Q: The target is nicotinate-nucleotide adenylyltransferase from the Terrabacteria group, a bacterial enzyme of NAD synthesis. The binder is a 94-residue minibinder.
Target sequence, possibly one domain of the protein: MEVVYGGCFNPPTIAHQEIISYLANHYDKVILIPTGNDYNKVGLIDYKNRVEMLNIIIKPYNNVVISTIEFEKKFDGTFQSLRELNHPVFACGDDCIDQISTWKEPKILLSENRFLVFSRNHSIDELKKIVNEDELLKSYSDHFEFVNLQLSNISSTNFRNLKSYEQLNEEVAEYIKKNNLYK
Starting binder sequence: GLERAKEAFDNLKEFAREMKEAGDFSEHEFRKKIYEEFAKLDKAALEEVFEGSGKPPKEGVEDMLREMGFSDAQVDDLLTGTMLSILDSPYFNN

The predicted pose of the binder on its target:
């Protein structure tokens, strides 16, 4: 069984690493999809650097790969990306629950795919209630699985604002400093 | 950029008011509205949302939520917390 996990990874953090570790231990293959150089994102560094940092994080795992699908091809919505990847499980943070219905072709996306949602800001019971009450999502409630990983309270935004290198993998922090990133 | 950022916040305020008047405020529907409104903005408008010029219209939304009975912590989580998640979301421009 394959799983896909998208992110900006700007930079990758210990929280991303915790998620990747879980996925690598529970799925046959993990496909990471870093976003392309999306110019609408504030403070997004170049794709090549983000991939290099991801390569550092995934070294311990033999079943984790990086897909360039959102960099090399015109991005035309997550539903198209999942079709091209042959419908792996879609892993995401619980902020996804508030976003999925606003994406391109949400009925196609929801009907064709299954979702693994990491409980962070909401309990699993709260997430199940939200899905069952949402006008669109309620028809696909059996397509959602929820897990609580008790993730570290760490985000890329907090790193970029605070320059808290202790929130990063040590080698990632060294890469950032060597390449003068996030100044 | 600034007019579109203000318009997005004005739309959020009106949406919250509409839900309150209906007696059916949903945090999920409000967060969904935040993502919808801010996904329409170009880079310049998004920068205004997070810069100083975005603070007065954001305060207007915060004040509305407080008038509805939300605590300062709940308002911060609901509005600011959702806005900050946009900065790291890989799907914001879907």
């Amino acid at each position: 069984m394959e799983v896909v996990y998208g992110g900006c990874f700007n930079p990758p953090t210990i929280a991303h690493q915790e998620i990747i570790s879980y996925l690598a231990n529970h799925y046959d293959k993990v496909i990471l999809i870093p976003t392309g150089n999306d110019y609408n994102k504030v403070g997004l560094i170049d794709y090549k650097n983000r991939v290099e940092m991801l390569n550092i994080i995934i070294k311990p795992y033999n079943n984790v790969v990086i897909s360039t699908i959102e960099f090399e091809k015109k991005f035309d919505g997550t539903f198209q990306s999942l079709r091209e990847l042959n419908h792996p499980v879609f892993a995401c943070g619980d902020d996804c629950i508030d976003q999925i219905s606003t994406w391109k072709e949400p009925k196609i996306l929801l009907s064709e795919n299954r979702f693994l949602v990491f409980s962070r800001n909401h309990s699993i019971d709260e997430l199940k209630k939200i899905v069952n009450e949402d006008e669109l999502l309620k028809s696909y409630s059996d397509h959602f699985e929820f897990v609580n990983l008790q993730l570290s309270n760490i985000s890329s935004t907090n790193f970029r604002n605070l320059k808290s290198y202790e929130q990063l993998n040590e080698e990632v922090a060294e890469y950032i400093k060597k390449n003068n990133l996030y100044k | 950029g600034l007019e579109r950022a203000k318009e997005a916040f004005d739309n959020l305020k009106e949406f919250a008011r509409e839900m309150k008047e209906a007696g059916d405020f949903s945090e999920h529907e409000f967060r969904k509205k935040i993502y919808e409104e801010f996904a329409k903005l170009d880079k310049a408008a998004l920068e205004e949302v997070f810069e100083g010029s975005g603070k007065p219209p954001k305060e207007g939304v915060e004040d509305m939520l407080r008038e509805m009975g939300f605590s300062d912590a709940q308002v911060d989580d609901l509005l600011t917390g959702t806005m900050l998640s946009i900065l790291d979301s890989p799907y914001f421009n879907n």
How does the starting design sit?

A: No binder here has been made or tested; the structures and the binding effects are all computed. In the model, the binder's helix 2 lies along an acidic patch of the target. Its H28, R31, K32 and Y35 all meet target D98 or D134, and H28 also packs against target I97 and I130. Farther along, binder D88 forms a salt bridge with target R160 and hydrogen bonds with T157. The tail then crosses target loops: the backbones of I86 and S89 bond to K41, P90 rests on G6 and G7, and Y91 stacks near F90 and W103.

Q: Take two mutations on helix 2: K to N at position 32 and Y to H at position 35. What happens?

A: K32 forms a salt bridge with target D134, and Y35 packs on D98 and Q99. The double mutant is a far poorer predicted binder, so the starting design stays the best design so far. The model no longer settles on a reliable pose, so there are no new contacts to read. Asparagine has no positive charge to offer D134, which may be part of the reason, but the two changes can't be separated.

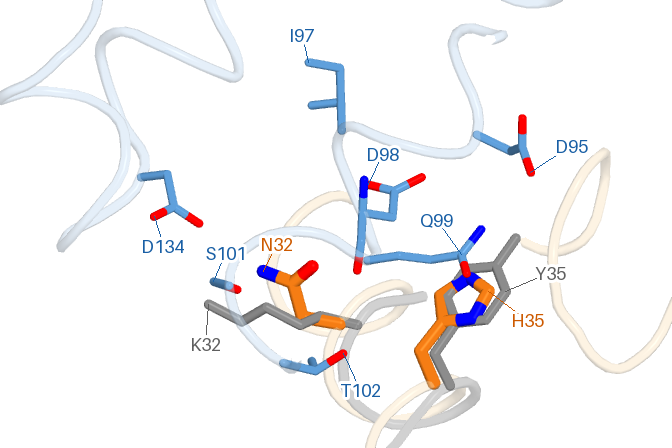
Y to H at position 35 and K to N at position 32, near target D98, Q99 and D134; old side chains are gray, new ones orange, target residues blue, with the variant laid onto the earlier pose. The close-ups each come from a single predicted structure, whose polar contacts are dashed; the description keeps to bonds found in a majority of the models.

Q: From the same design, try K to M at 43, L to M at 84 and F to W at 92.

A: K43 only grazes target N40 and K41, L84 grazes T157, and F92 packs on K41. Predicted affinity is essentially unchanged, and the design is not carried forward. M43 now packs on N40, K41 and V42, and W92 reaches Y39 as well as K41, while Y91 loses its side-chain bond to the backbone of G6. Perhaps the added contact and the lost bond offset each other.

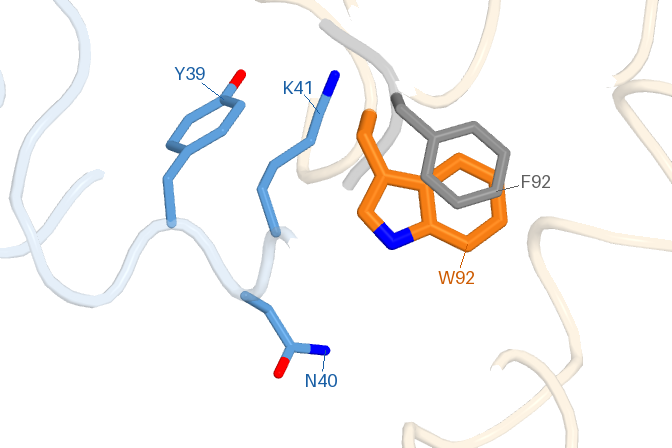
F to W at position 92, beside target Y39, N40 and K41.

Q: Next, R to E at 31, K to E at 43 and L to Y at 46?

A: R31 packs on target D98; K43 and L46 lie at the edge of the loop around N40. This design is expected to be a much weaker binder, and the best design so far stands. No trustworthy pose remains. Two positive charges have become negative, one of them beside D98, so repulsion is a likely contributor, though the three mutations came together.

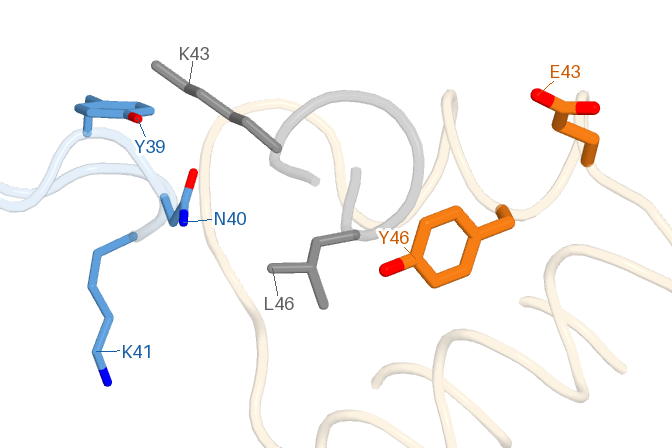
K to E at position 43 and L to Y at position 46, near target Y39, N40 and K41, with the variant laid onto the earlier pose.

Q: And E to D at 29, S to A at 85 and I to L at 86?

A: E29 sits near target D134, like charge facing like. S85 lightly touches D95, and the backbone of I86 bonds to K41. The trio underperforms in silico, by a clear but not drastic margin, and is dropped. D29 still faces D134 with the same charge, while A85 and L86 hold no steady contact with the target. The lost backbone bond to K41 may matter, but no single mutation can be blamed.

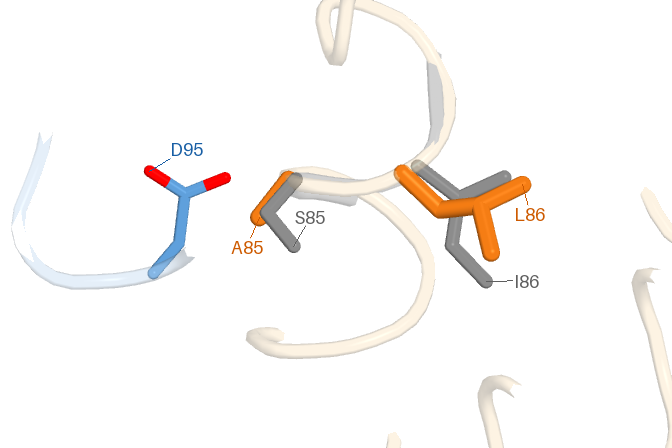
I to L at position 86 and S to A at position 85, near target D95.

Q: What about E to N at 29 with L to T at 84?

A: Here E29 again starts beside D134, and L84 just reaches T157. The predictions show no real difference, so nothing is carried forward. N29 makes no steady contact, and T84 now packs on T157, as does D88. Removing the like charge at 29 brings no visible gain in this pairing.

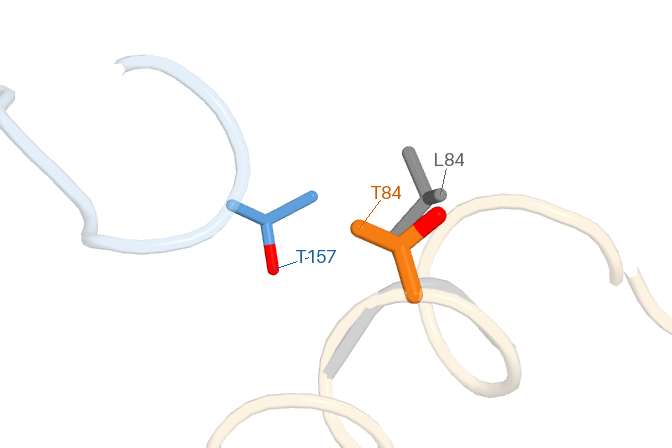
L to T at position 84, beside target T157.

Q: Now K to H at 32, D to S at 88 and S to W at 89.

A: All three old residues are engaged: K32 with D134, D88 with S156, T157 and R160, and S89 with K41 and Q99. The result is a large predicted loss, and the best design so far is kept. The pose can't be modelled with confidence. Serine can't form the salt bridge that D88 makes with R160, and tryptophan is far bulkier than serine; either could contribute.

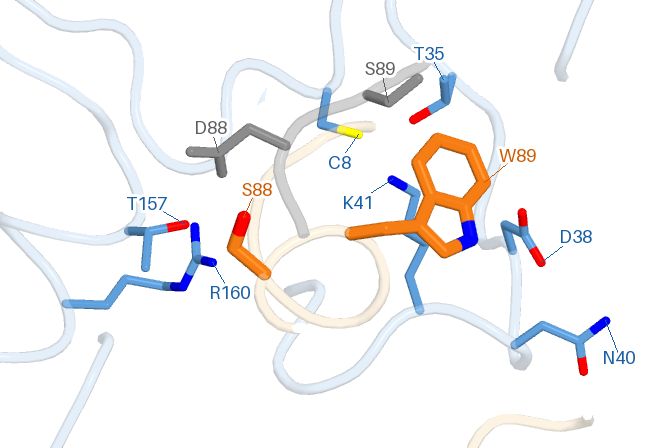
S to W at position 89 and D to S at position 88, near target K41, T157 and R160, with the variant laid onto the earlier pose.

Q: Consider L to F at 46, P to A at 90 and Y to M at 91.

A: L46 brushes N40, P90 packs on G6 and G7, and Y91 packs on F90 and W103 while its side chain bonds to the backbone of G6. Predicted affinity holds level, and the design is set aside. A90 keeps only G6, and M91 merely skims Y39 and F75. N94 also loses its packing on F75 and W103, yet Y35 gains a hydrogen bond to Q99. The contacts alone don't explain why so much rearrangement costs so little.

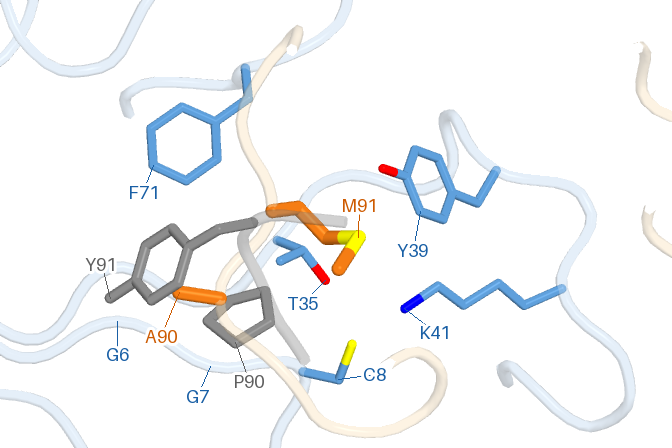
Y to M at position 91 and P to A at position 90, near target G6, G7, Y39 and F71.

Q: Then E to A at 36 and S to N at 85?

A: E36 packs on target T102, and S85 lightly touches D95. This pair is a better predicted binder and becomes the best design so far, so both mutations are carried forward. A36 still grazes T102, and N85 stays near D95 while also reaching K41. One inference is that T102 has little use for a charged partner, but the two changes are not tested apart.

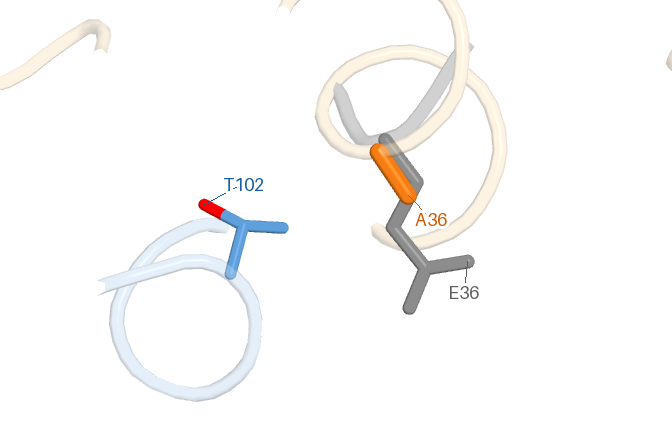
E to A at position 36, beside target T102.

Q: On that new background, try I to V at 34, M to V at 64 and F to L at 92.

A: I34 and M64 don't touch the target; F92 packs on Y39 and bonds to it through its backbone. The design matches its parent in the predictions and is not kept. L92 has only light contact with N40, K41 and Q99. Giving up the aromatic ring here seems affordable, at least in this company.

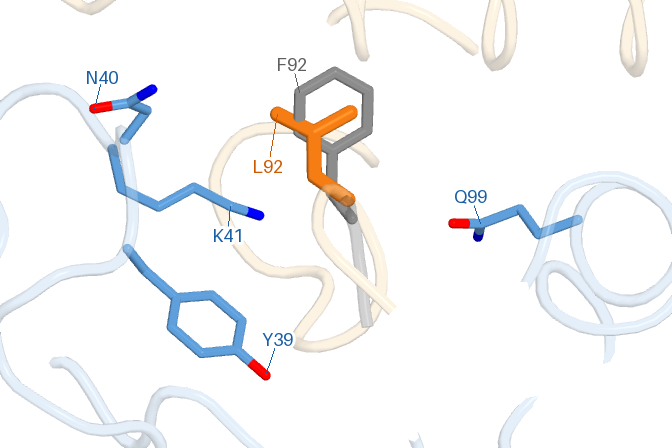
F to L at position 92, near target Y39, N40, K41 and Q99.

Q: H to K at 28, D to Y at 42 and Y to Q at 91?

A: H28 packs on I97, D98, I130 and D134 and hydrogen-bonds to both aspartates. D42 grazes N40, and Y91 is buried among G6, F90 and W103. The triple mutant is expected to bind far more weakly, and the parent remains the best design so far. Its pose is not dependable. Glutamine lacks the aromatic ring that sits by F90 and W103, a plausible cost, though the other two mutations may share it.

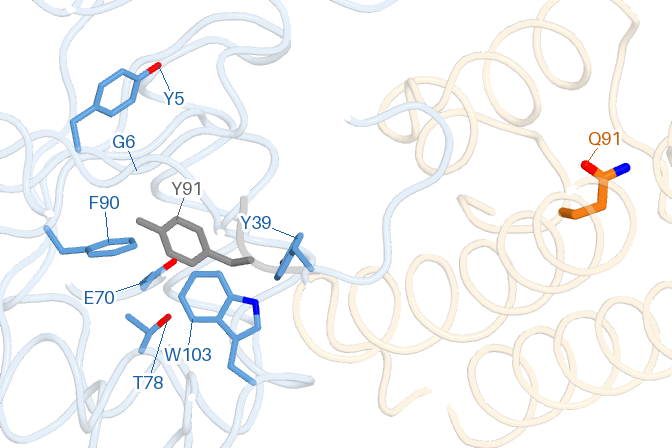
Y to Q at position 91, near target G6, F90 and W103, with the variant laid onto the earlier pose.

Q: P to Q at 56, F to Y at 70 and N to G at 93?

A: Only N93 is near the target, brushing Y39 and F75. The trio outperforms its parent in silico and is the new best design so far, with all three mutations carried forward. None of the new residues makes a steady target contact; instead, the unchanged R31 now forms a salt bridge with D98. The contacts don't show which mutation, if any, is responsible.

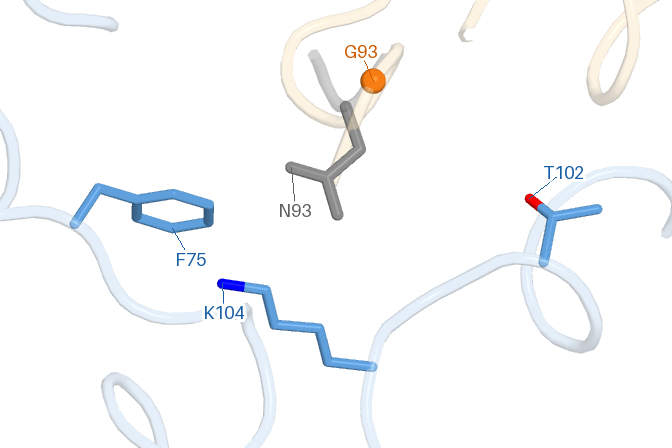
N to G at position 93, near target F75, T102 and K104.

Q: From there, P to A at 57, M to A at 68 and F to L at 92.

A: P57 and M68 sit away from the target, while F92 bonds to Y39 through its backbone. There is no meaningful predicted change, and the parent is retained. L92 keeps that backbone bond, which doesn't depend on the side chain. Elsewhere S89 gains a hydrogen bond to D95, and R31 loses its salt bridge with D98.

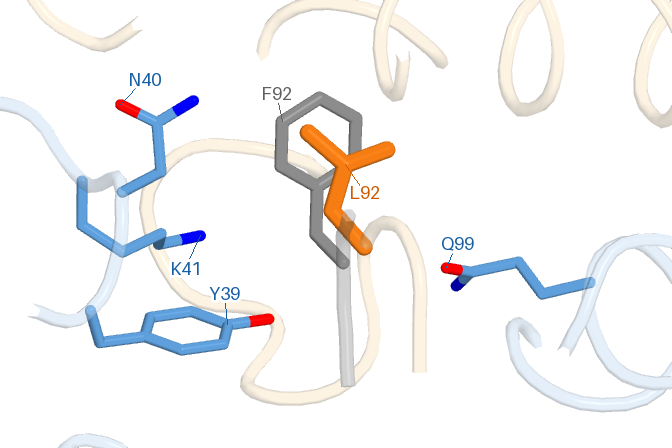
F to L at position 92 on the newer background, near target Y39, N40, K41 and Q99.

Q: H to R at 28 with L to F at 46?

A: H28 packs on I97, D98 and I130 and hydrogen-bonds to D98 and D134; L46 only brushes N40. Predicted affinity is much lower, so the pair is rejected. Yet R28 forms salt bridges with both aspartates, and F46 packs on V42. What goes missing is the packing of residue 28 on I97 and of R31 on D98. Arginine's extra length may suit this pocket badly, but the contacts don't fully account for so large a loss.

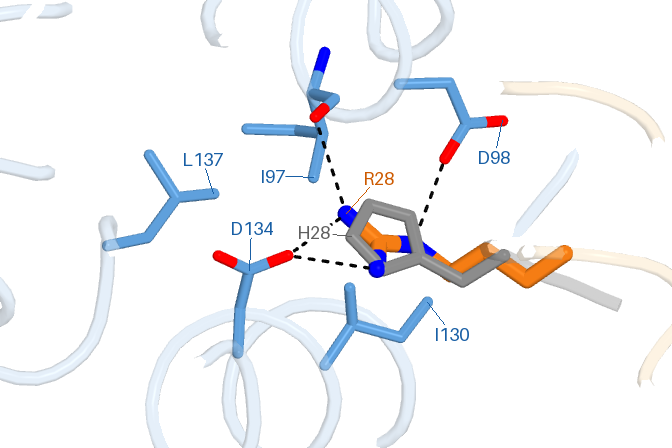
H to R at position 28, near target I97, D98, I130 and D134.

Q: K to A at 13 and R to Q at 17, both on helix 1?

A: Neither residue has a steady contact with the target. The predictions barely move, and the best design so far is unchanged. A13 and Q17 don't touch the target either, so removing these distant charges plausibly leaves the interface alone.

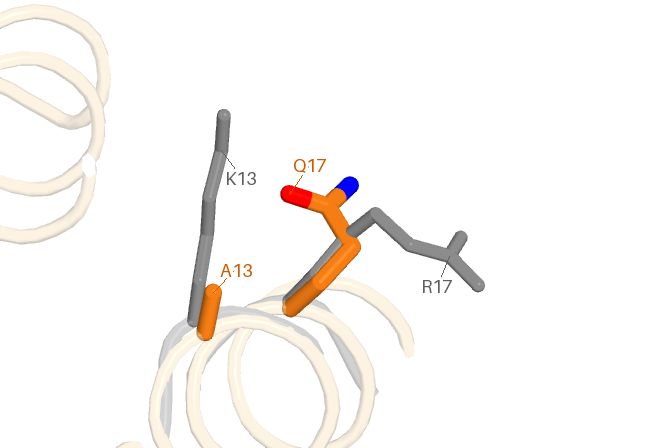
K to A at position 13 and R to Q at position 17, with no target residue close enough to be drawn.

Q: A to S at 44, again with F to L at 92?

A: A44 makes no target contact, and F92 holds Y39 through its backbone. This design is predicted to bind about as well as its parent and is not adopted. S44 stays clear of the target, and L92 keeps the backbone bond, which fits the small effect.

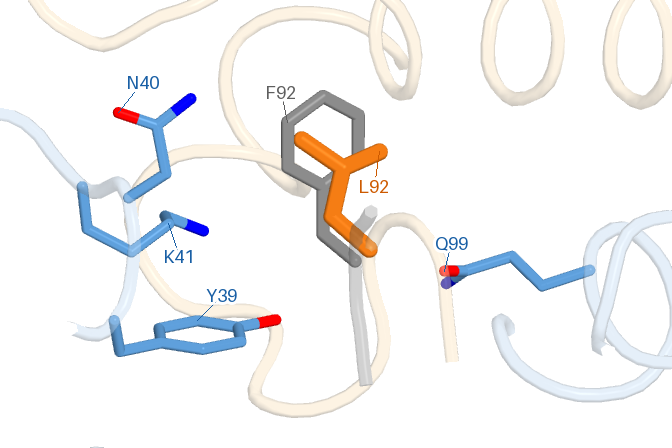
F to L at position 92, paired with A to S at 44, near target Y39, N40, K41 and Q99.

Q: D to N at 42 and Y to M at 91?

A: D42 grazes N40. Y91 packs on F90 and W103, and its backbone bonds to Y39 and W103. The pair is a far poorer predicted binder and goes no further. N42 still grazes N40, but M91 only skims Y39 and F75, and bonds from D88, F92 and N94 disappear too. Losing the aromatic ring is a reasonable suspect. Still, the same change at 91 was tolerated earlier in other company, so background or D42N may matter.

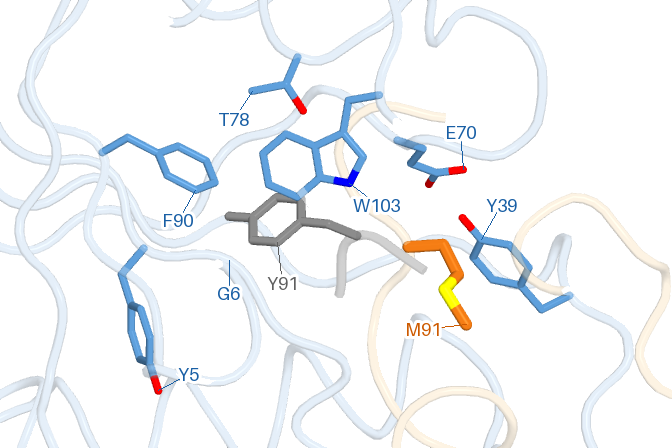
Y to M at position 91, near target G6, Y39, F90 and W103.

Q: D to T at 24, I to V at 86 and F to M at 92?

A: D24 is off the target, while I86 and F92 use their backbones to bond to K41 and Y39. The outcome is a large predicted loss, and the parent stays. The whole pose shifts: V86 has no steady contact, M92 drifts toward T35, E70 and F75, and the backbone bonds of S89 and P90 to Y39 are lost. The contacts don't reveal which mutation sets this off.

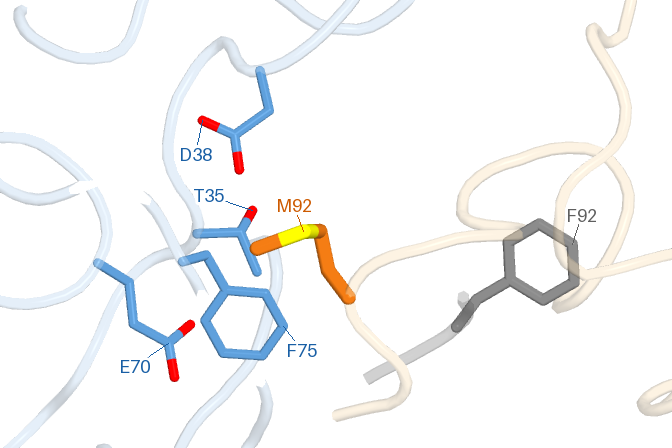
F to M at position 92, near target T35, D38, E70 and F75, with the old binder laid onto the new pose.

Q: Which design stands at the end?

A: The overall best carries E36A, S85N, P56Q, F70Y and N93G, and it is a better predicted binder than the starting design, with a confident modelled interface.
Final binder sequence: GLERAKEAFDNLKEFAREMKEAGDFSEHEFRKKIYAEFAKLDKAALEEVFEGSGKQPKEGVEDMLREMGYSDAQVDDLLTGTMLNILDSPYFGN

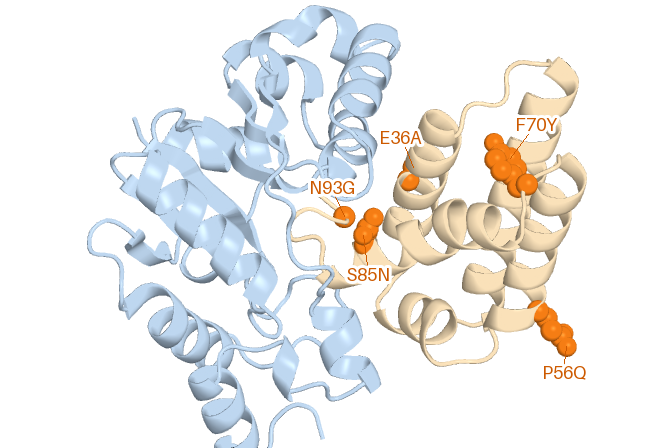
The whole final complex, target pale blue and binder pale orange, with side chains that differ from the start as orange spheres.

Q: So what does this target want from a binder?

A: The predictions favor a positive and polar helix 2 against target D98 and D134. Keep H28: both lysine and arginine there came with large predicted losses, so positive charge alone doesn't seem enough. Keep K32 and R31 positive and Y35 aromatic, remembering that their replacements were only tried in groups. Avoid adding acid near those aspartates; at 29, neutral asparagine was tolerated.

At 36, beside T102, small alanine belongs to a favored pair, as does polar asparagine at 85, near D95. Keep acidic D88 for R160, and small S89 beside K41 and Q99, though both were changed only together. I86 is best left alone, since leucine and valine each appeared in losing groups and lost the backbone bond to K41.

In the tail, an aromatic at 91 is the safer choice between F90 and W103: glutamine failed in company, and methionine gave mixed results. Position 92 is more forgiving, accepting tryptophan or leucine, while methionine appeared only in a design whose pose shifted. Glycine at 93 is compatible with the best design, but its own contribution remains unknown.